# A nanobody against MmcQ, side chain by side chain

A histidine in a loop of MmcQ, a protein from Pseudomonadota, is the landmark of this site: both CDR1 and CDR3 of the starting nanobody reach it. All structures and outcomes here are computed rather than measured, so each change in binding reflects a model's assessment of the interface.

Target: MNRITLFDGLAERYGAAAEYPWAKFPDFAVFRHTGNRKWFCLYMPVPSEKLGRGEGGLTEIINVKCRPEHIGAWRATAGILPAYHMNKEHWLSIVLAQTPAENVWRLIDDSFVLTR

Starting nanobody: EVQLVESGGGLVQAGGSLRLSCAASGFSVSDSFMYWYRQAPGKQRVVVASINDDGTTYYSNSVKGRFTISRDNAKNTVYLQMNSLKPEDTAVYYCARFRFLDNGMDEHWGQGTQVTVSS

Structure prediction before any mutation:
């Protein structure tokens, strides 16, 4: 899944638009509930070396909230990482290029429900 | 209360070395993303190096190969070893911690330590 497909899908499914709240992380986007303004998905294009994935280029990830009892099972799945820069007991990182779209949307939807 | 206290700055001749320290309190550096930034006169603060909670390091191109970030979890301290210093490295160096929460970001900065590299 690429950035355009992700952002279009987030707008269409949840009415959520990208917000860029941090000057120090100008390419990081948050997606919030319209009602309570809690974020349920963070988009992070990260230099691959910061994820231990060699040098050069960007790795596009999203962070989503996940039930603690499901964290271990998901982290055993290809493309799913311990949460980058967030609480690893409650969040997951999803490598967009390495995760089937159906799993991406399932995890986003779970996060949307958990953050309502 | 989170506090970051930098030390180890000073005046050094070009080609010399300095080691900066960032003593942390109120949290564990082993569980955190820790950063060194610098701010040259009239410029904005820019990242120099970082170390992830899993120990993965990152360096800006301007310092790669000359600077090394490390941490001592027992002392709750982060270091920046600066070798082969150049006049262009003259700046105030800041230790920083950023933490993404469930619905916000905390950021904490030290007061900074001056590094001056003379020719």
């Amino acid at each position: 899944m690429n950035r355009i497909t992700l952002f279009d899908g987030l707008a269409e499914r949840y009415g959520a638009a990208a917000e860029y709240p941090w000057a120090k992380f100008p390419d990081f986007a948050v997606f919030r509930h319209t009602g309570n303004r809690k974020w349920f998905c963070l988009y992070m294009p990260v230099p691959s070396e910061k994820l231990g994935r060699g040098e050069g280029g960007l790795t596009e990830i999203i962070n989503v909230k996940c039930r603690p009892e499901h964290i271990g099972a998901w982290r055993a799945t290809a493309g799913i990482l311990p949460a980058y820069h967030m609480n690893k007991e409650h969040w997951l990182s999803i490598v967009l290029a390495q995760t089937p779209a159906e799993n991406v949307w399932r995890l986003i939807d779970d996060s949307f429900v958990l953050t309502r | 209360e989170v506090q970051l206290v930098e030390s180890g700055g000073g005046l050094v001749q070009a080609g010399g070395s300095l080691r900066l320290s960032c003593a942390a309190s109120g949290f564990s550096v082993s569980d955190s993303f820790m950063y060194w930034y610098r701010q040259a006169p009239g410029k904005q603060r820019v990242v120099v190096a970082s170390i992830n909670d899993d120990g993965t390091t990152y360096y800006s191109n301007s310092v790669k190969g000359r600077f090394t970030i490390s941490r001592d979890n027992a002392k709750n301290t982060v270091y920046l070893q600066m070798n082969s210093l150049k006049p262009e490295d003259t700046a105030v160096y800041y230790c920083a911690r950023f933490r993404f929460l469930d619905n916000g970001m905390d950021e904490h900065w030290g007061q900074g330590t001056q590094v001056t590299v003379s020719s």

Numbering is sequential along each chain, without an antibody scheme. The binder's F33, Y35 and F100 meet that histidine, target H85, while CDR2 lies against target E49 and K50. Each design builds on the running best, initially the starting nanobody.

## CDR2 and the CDR3 loop

The S50T design, in CDR2, is predicted to bind better and becomes the running best. Serine and threonine both only graze target K50, and elsewhere binder E107 loses its salt bridge to target K24. The contacts don't explain the gain.

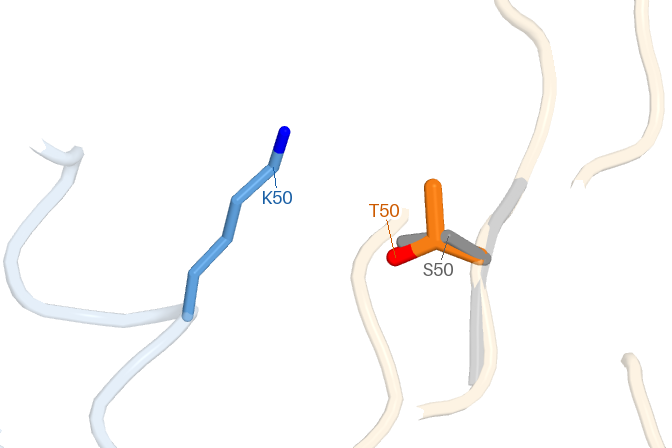
S50T beside target K50, with the old side chain gray, the new one orange and the target blue. Only one of the repeated predictions is pictured each time, with dashes for its possible hydrogen bonds; a bond that most other predictions lack is treated as absent in the text.

If we introduce L101I in CDR3, we see far looser predicted binding, so leucine stays. It only brushes target W39 and M86, whereas isoleucine makes a backbone hydrogen bond to W39. Binder F98 and F100 also gain backbone hydrogen bonds to target H85, and F100 reaches target L42. These added contacts leave the loss unexplained.

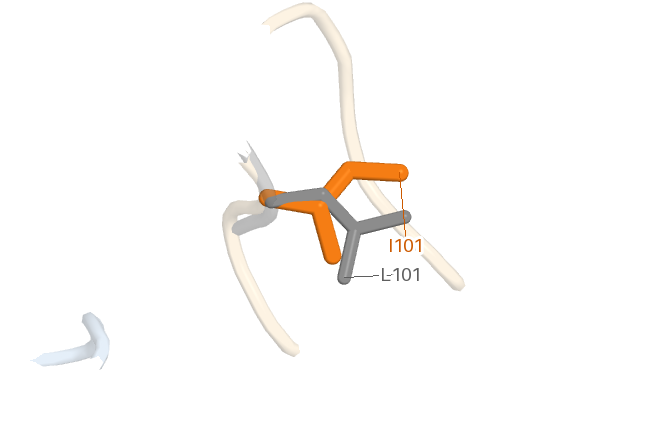
L101I, with no target residue near enough to be drawn.

With D53W in CDR2 and D102Y in CDR3, modelled binding is greatly diminished. Binder D53 normally pairs with target K88, while D102 pairs with target K65 and hydrogen-bonds to target W91. The mutant cannot be placed reliably. Trading complementary charges for bulky rings is a plausible cause, though neither mutation is tested alone.

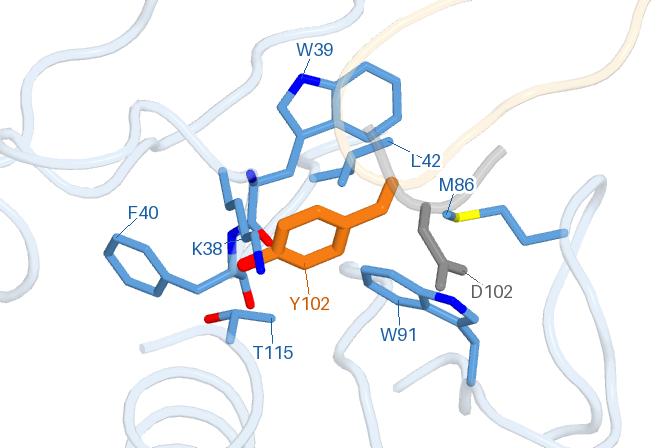
D102Y laid onto the earlier design's pose, near target K38, W39, M86 and W91.

## CDR3 and the aromatic pocket

Compared with the running best, F100L is predicted to bind far worse. The binder's phenylalanine nestles among target W22, F25, F28, H85 and M86, and the leucine design has no dependable pose. Leucine is hydrophobic too, but this pocket probably needs the broad, flat surface of a ring.

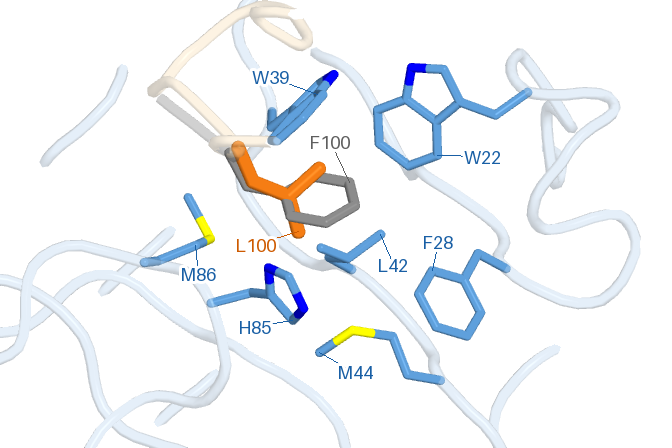
F100L among target W22, F28, W39, H85 and M86.

Put in F100M, and expected binding is much looser. Methionine is flexible and often sits well against aromatics, yet the model finds no convincing placement. A thin chain presumably cannot replace the ring's packing on target W22, F25 and F28.

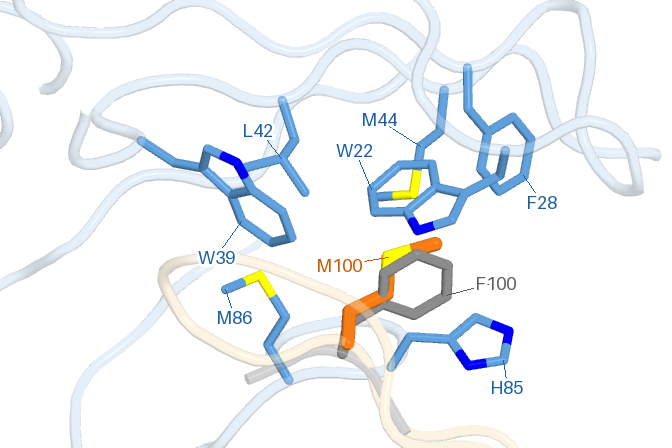
F100M with target W22, F28, L42, M44 and H85.

Pairing F98V with N103I leaves predicted binding sharply reduced. Binder F98 rests on target K24 and F25, while N103 lies against target K38 and hydrogen-bonds to the backbone of target W39. The mutant's pose is uncertain, and losing the ring, the amide or both could be responsible.

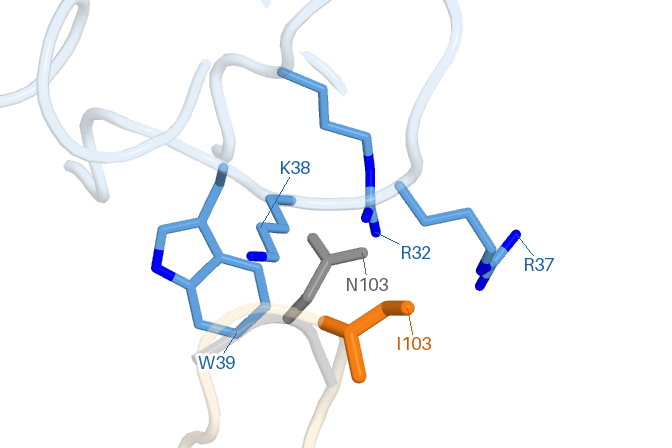
N103I near target R32, R37, K38 and W39.

## Aromatic contacts across the CDRs

The F33L design, in CDR1, is judged far worse in predicted binding. Leucine still touches target Y84 and H85, as phenylalanine does, and binder F100 gains contacts with target L42 and the H85 backbone. The partners at position 33 are unchanged, so shape may matter: a flat side chain could suit these target rings better than a branched one.

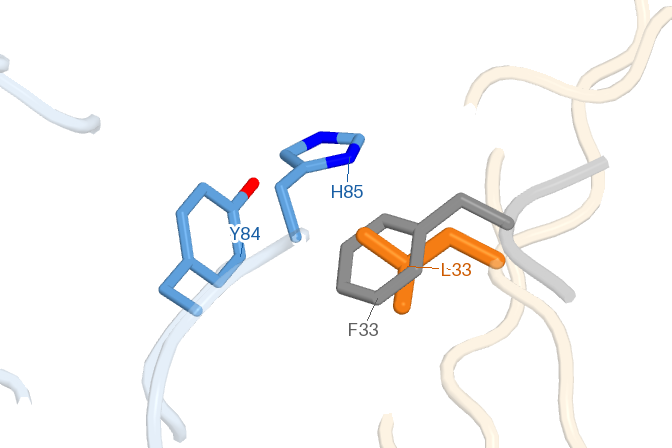
F33L against target Y84 and H85.

If we introduce Y58W in CDR2, we see tighter predicted binding, and it joins S50T in the running best. Both rings lie against target E49 and K50, in a helix. These charged residues have nonpolar stems, which the larger indole may cover more fully.

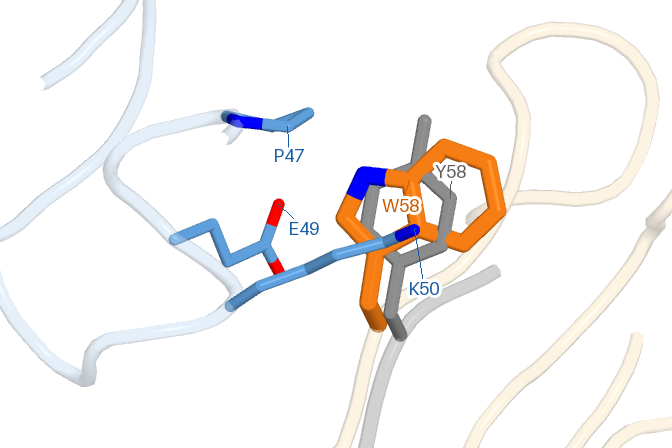
Y58W beside target P47, E49 and K50.

With F100M on this new background, modelled binding is again greatly diminished. The ring that sits between the target's aromatics and M86 is gone, and no trustworthy pose emerges. Binder W58 apparently cannot compensate.

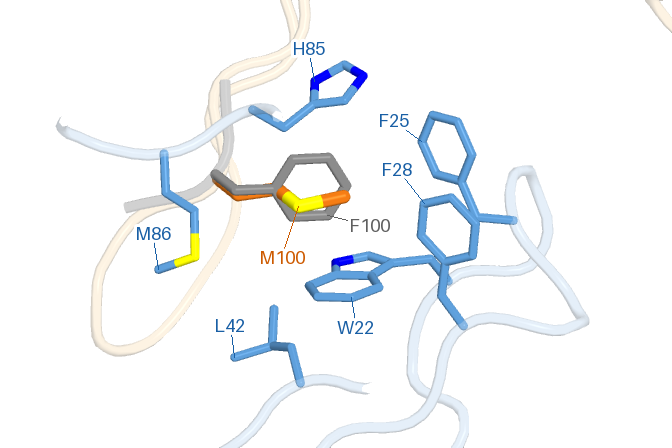
F100M among target W22, F25, F28, H85 and M86.

Set against the running best, F100R is predicted to bind far worse. Where phenylalanine packs into the target's pocket, arginine has no reliable position. It would bring a positive charge into mostly nonpolar surroundings, probably shedding water without finding an acidic partner.

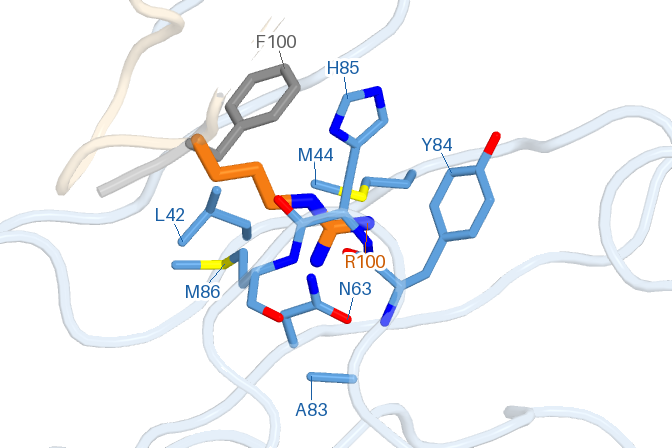
F100R laid onto the earlier design's pose, near target L42, M44, H85 and M86.

## Polar contacts near the target's lysines

Introduce N103S in CDR3, and expected binding loosens. Asparagine packs against target K38 and hydrogen-bonds to the W39 backbone, while serine only skims target R32, R37, K38 and W39. Serine seems too short for the job, and a new backbone hydrogen bond between binder D102 and target W39 does not make up the difference.

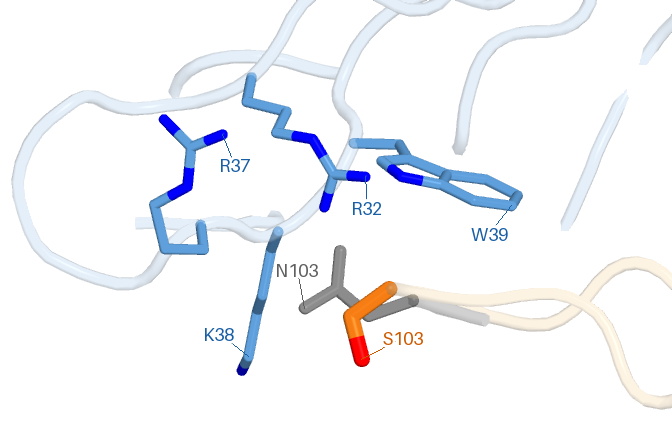
N103S beside target R32, R37, K38 and W39.

With T50S and N52D together in CDR2, predicted binding is diminished. Binder position 50 goes from a glancing contact to a hydrogen bond with target K50. Position 52 trades a hydrogen bond to that lysine's backbone for a salt bridge, and binder W58 reaches target P47.

This looks attractive, but exposed salt bridges often gain little over contact with water. The design also undoes the earlier S50T, so we cannot blame N52D alone.

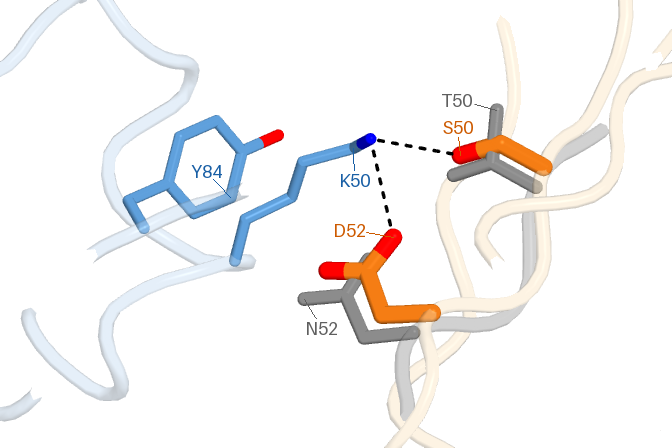
N52D and T50S with target K50 and Y84.

The T56R design, also in CDR2, is judged about equivalent in predicted binding and is not carried forward. Threonine rests on target K50, whereas arginine lies against target L51 and G52. One surface contact seems to substitute for another.

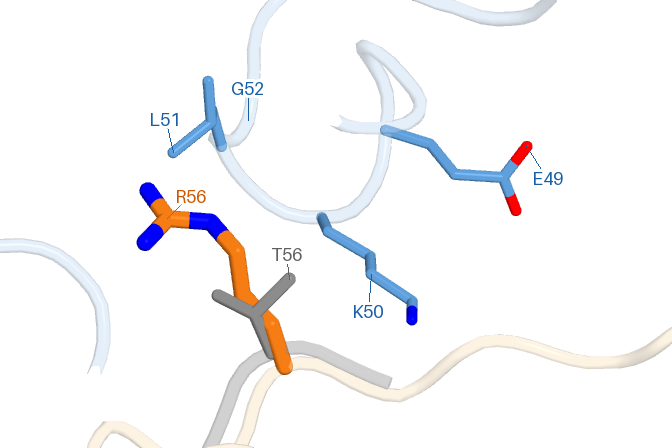
T56R alongside target E49, K50, L51 and G52.

If we combine T50W and N103L, we see far looser modelled binding, with no credible pose. Binder T50 hardly reaches target K50, but there may still be too little room for tryptophan. Leucine also lacks the amide that plausibly links binder N103 to the target's W39 backbone. Either mutation could account for the drop.

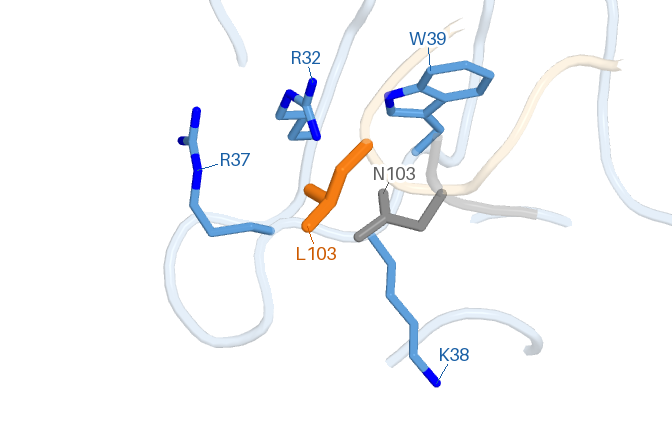
N103L near target R32, R37, K38 and W39.

## Around target H85

With Y35W in CDR1, predicted binding is greatly diminished. Tyrosine touches target F25 and hydrogen-bonds to target H85. Tryptophan packs against both but loses the hydrogen bond, suggesting that the hydroxyl is worth more here than extra ring area.

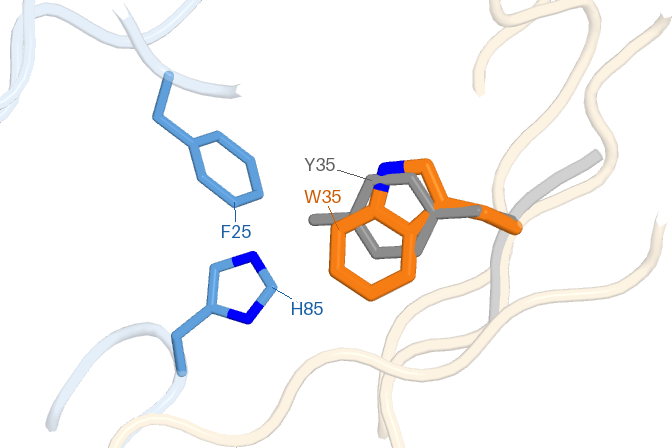
Y35W with target F25 and H85.

The design combining F33H in CDR1 with G104Y in CDR3 is predicted to bind better, and both mutations enter the running best. Histidine keeps phenylalanine's packing on target Y84 and H85, while tyrosine, like glycine, only brushes target W39. Binder F98 gains a backbone hydrogen bond to target H85. A polar ring at 33 or a less flexible CDR3 might help, but the two effects cannot be separated.

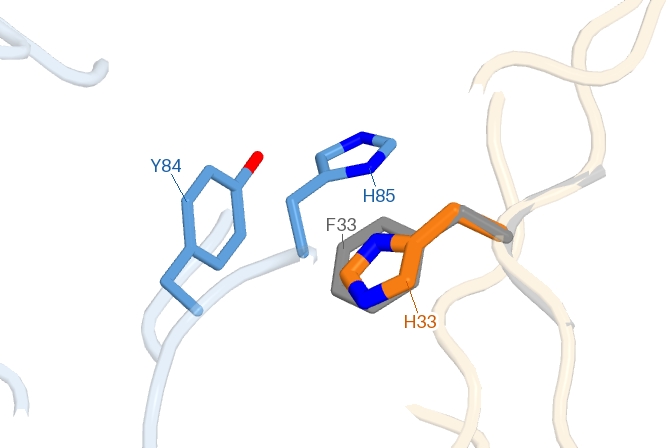
F33H against target Y84 and H85.

Bring in F98L and Y104N, and expected binding is looser. Leucine retains the contact with target F25 and the backbone hydrogen bond to H85, but loses target K24, which regains its salt bridge with binder E107. Binder position 104 still only grazes target W39. Reduced packing at 98 may be the cost, although Y104N could contribute.

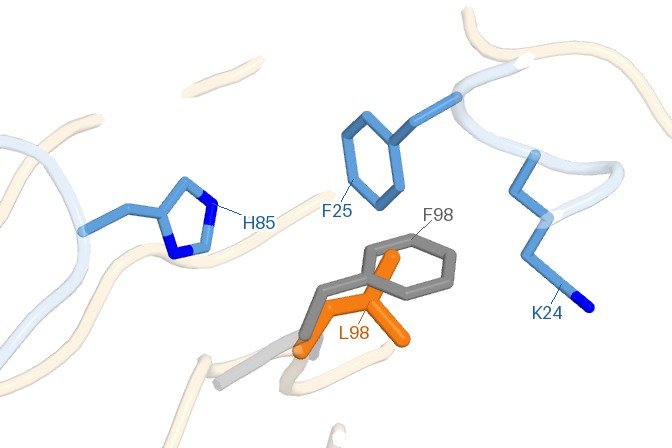
F98L beside target K24, F25 and H85.

With F100V, modelled binding falls steeply. Valine keeps target W39, H85 and M86, including the backbone hydrogen bond to H85, but no longer reaches target W22, F25, F28 or M44. The hydrogen bonds from binder F98 to target H85 and from binder D102 to target W91 also disappear. An underfilled pocket seems to unsettle the neighbouring parts of CDR3.

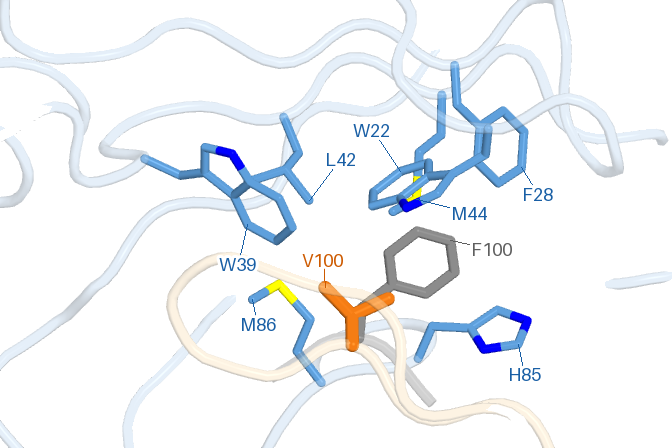
F100V among target W22, F28, W39, M44, H85 and M86.

Against the running best, H33R is predicted to bind far worse. Histidine lies against target Y84 and H85, while the arginine design cannot be positioned with confidence. As with leucine here, the missing aromatic ring may matter, and arginine adds length and charge.

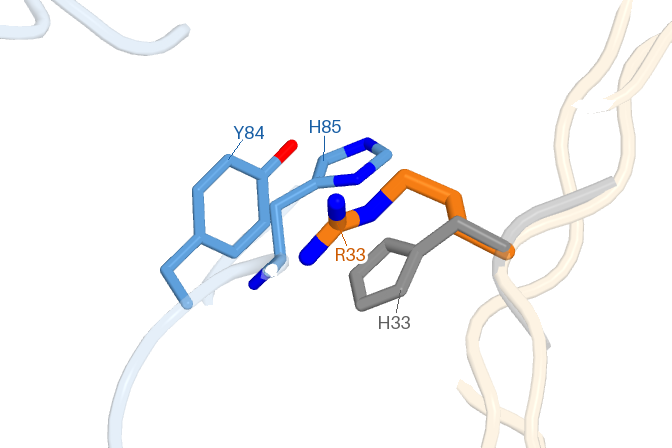
H33R laid onto the earlier design's pose, beside target Y84 and H85.

## The whole interface

The best design overall carries F33H, S50T, Y58W and G104Y. It is predicted to bind far better than the start, and its interface is modelled with confidence.

Final nanobody: EVQLVESGGGLVQAGGSLRLSCAASGFSVSDSHMYWYRQAPGKQRVVVATINDDGTTWYSNSVKGRFTISRDNAKNTVYLQMNSLKPEDTAVYYCARFRFLDNYMDEHWGQGTQVTVSS

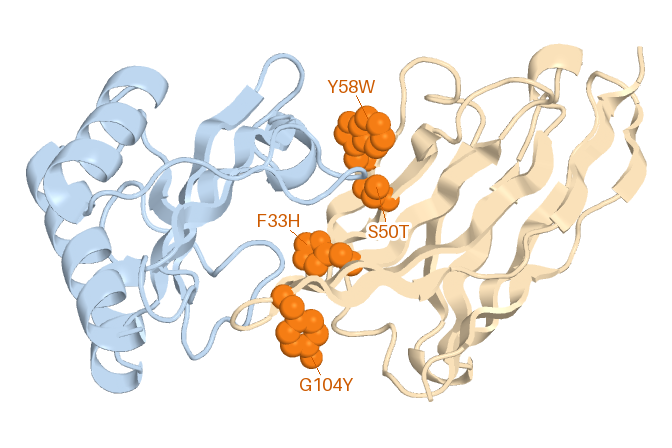
The final complex, with the target pale blue, the binder pale orange and side chains that differ from the start as orange spheres.

The predictions favor an aromatic core built on binder F100, where leucine, methionine, valine and arginine all cost heavily. Around target H85, they favor a compact ring at binder position 33, a hydrogen-bonding tyrosine at 35 and probably phenylalanine at 98. Binder H33 and Y104 are supported as a pair.

At the edges, they favor tryptophan at binder position 58 over target E49 and K50, threonine at 50, and asparagine at 103 to reach the target backbone. Binder N52 and the lysine-facing D53 and D102 look worth keeping, though that evidence comes from double mutations. Position 56 accepts either threonine or arginine.

Avoid replacing the binder's core rings with nonaromatic side chains or giving up well-placed polar groups for bulk. Be wary of judging by added contacts, too, since several designs gain them and are still predicted to bind worse.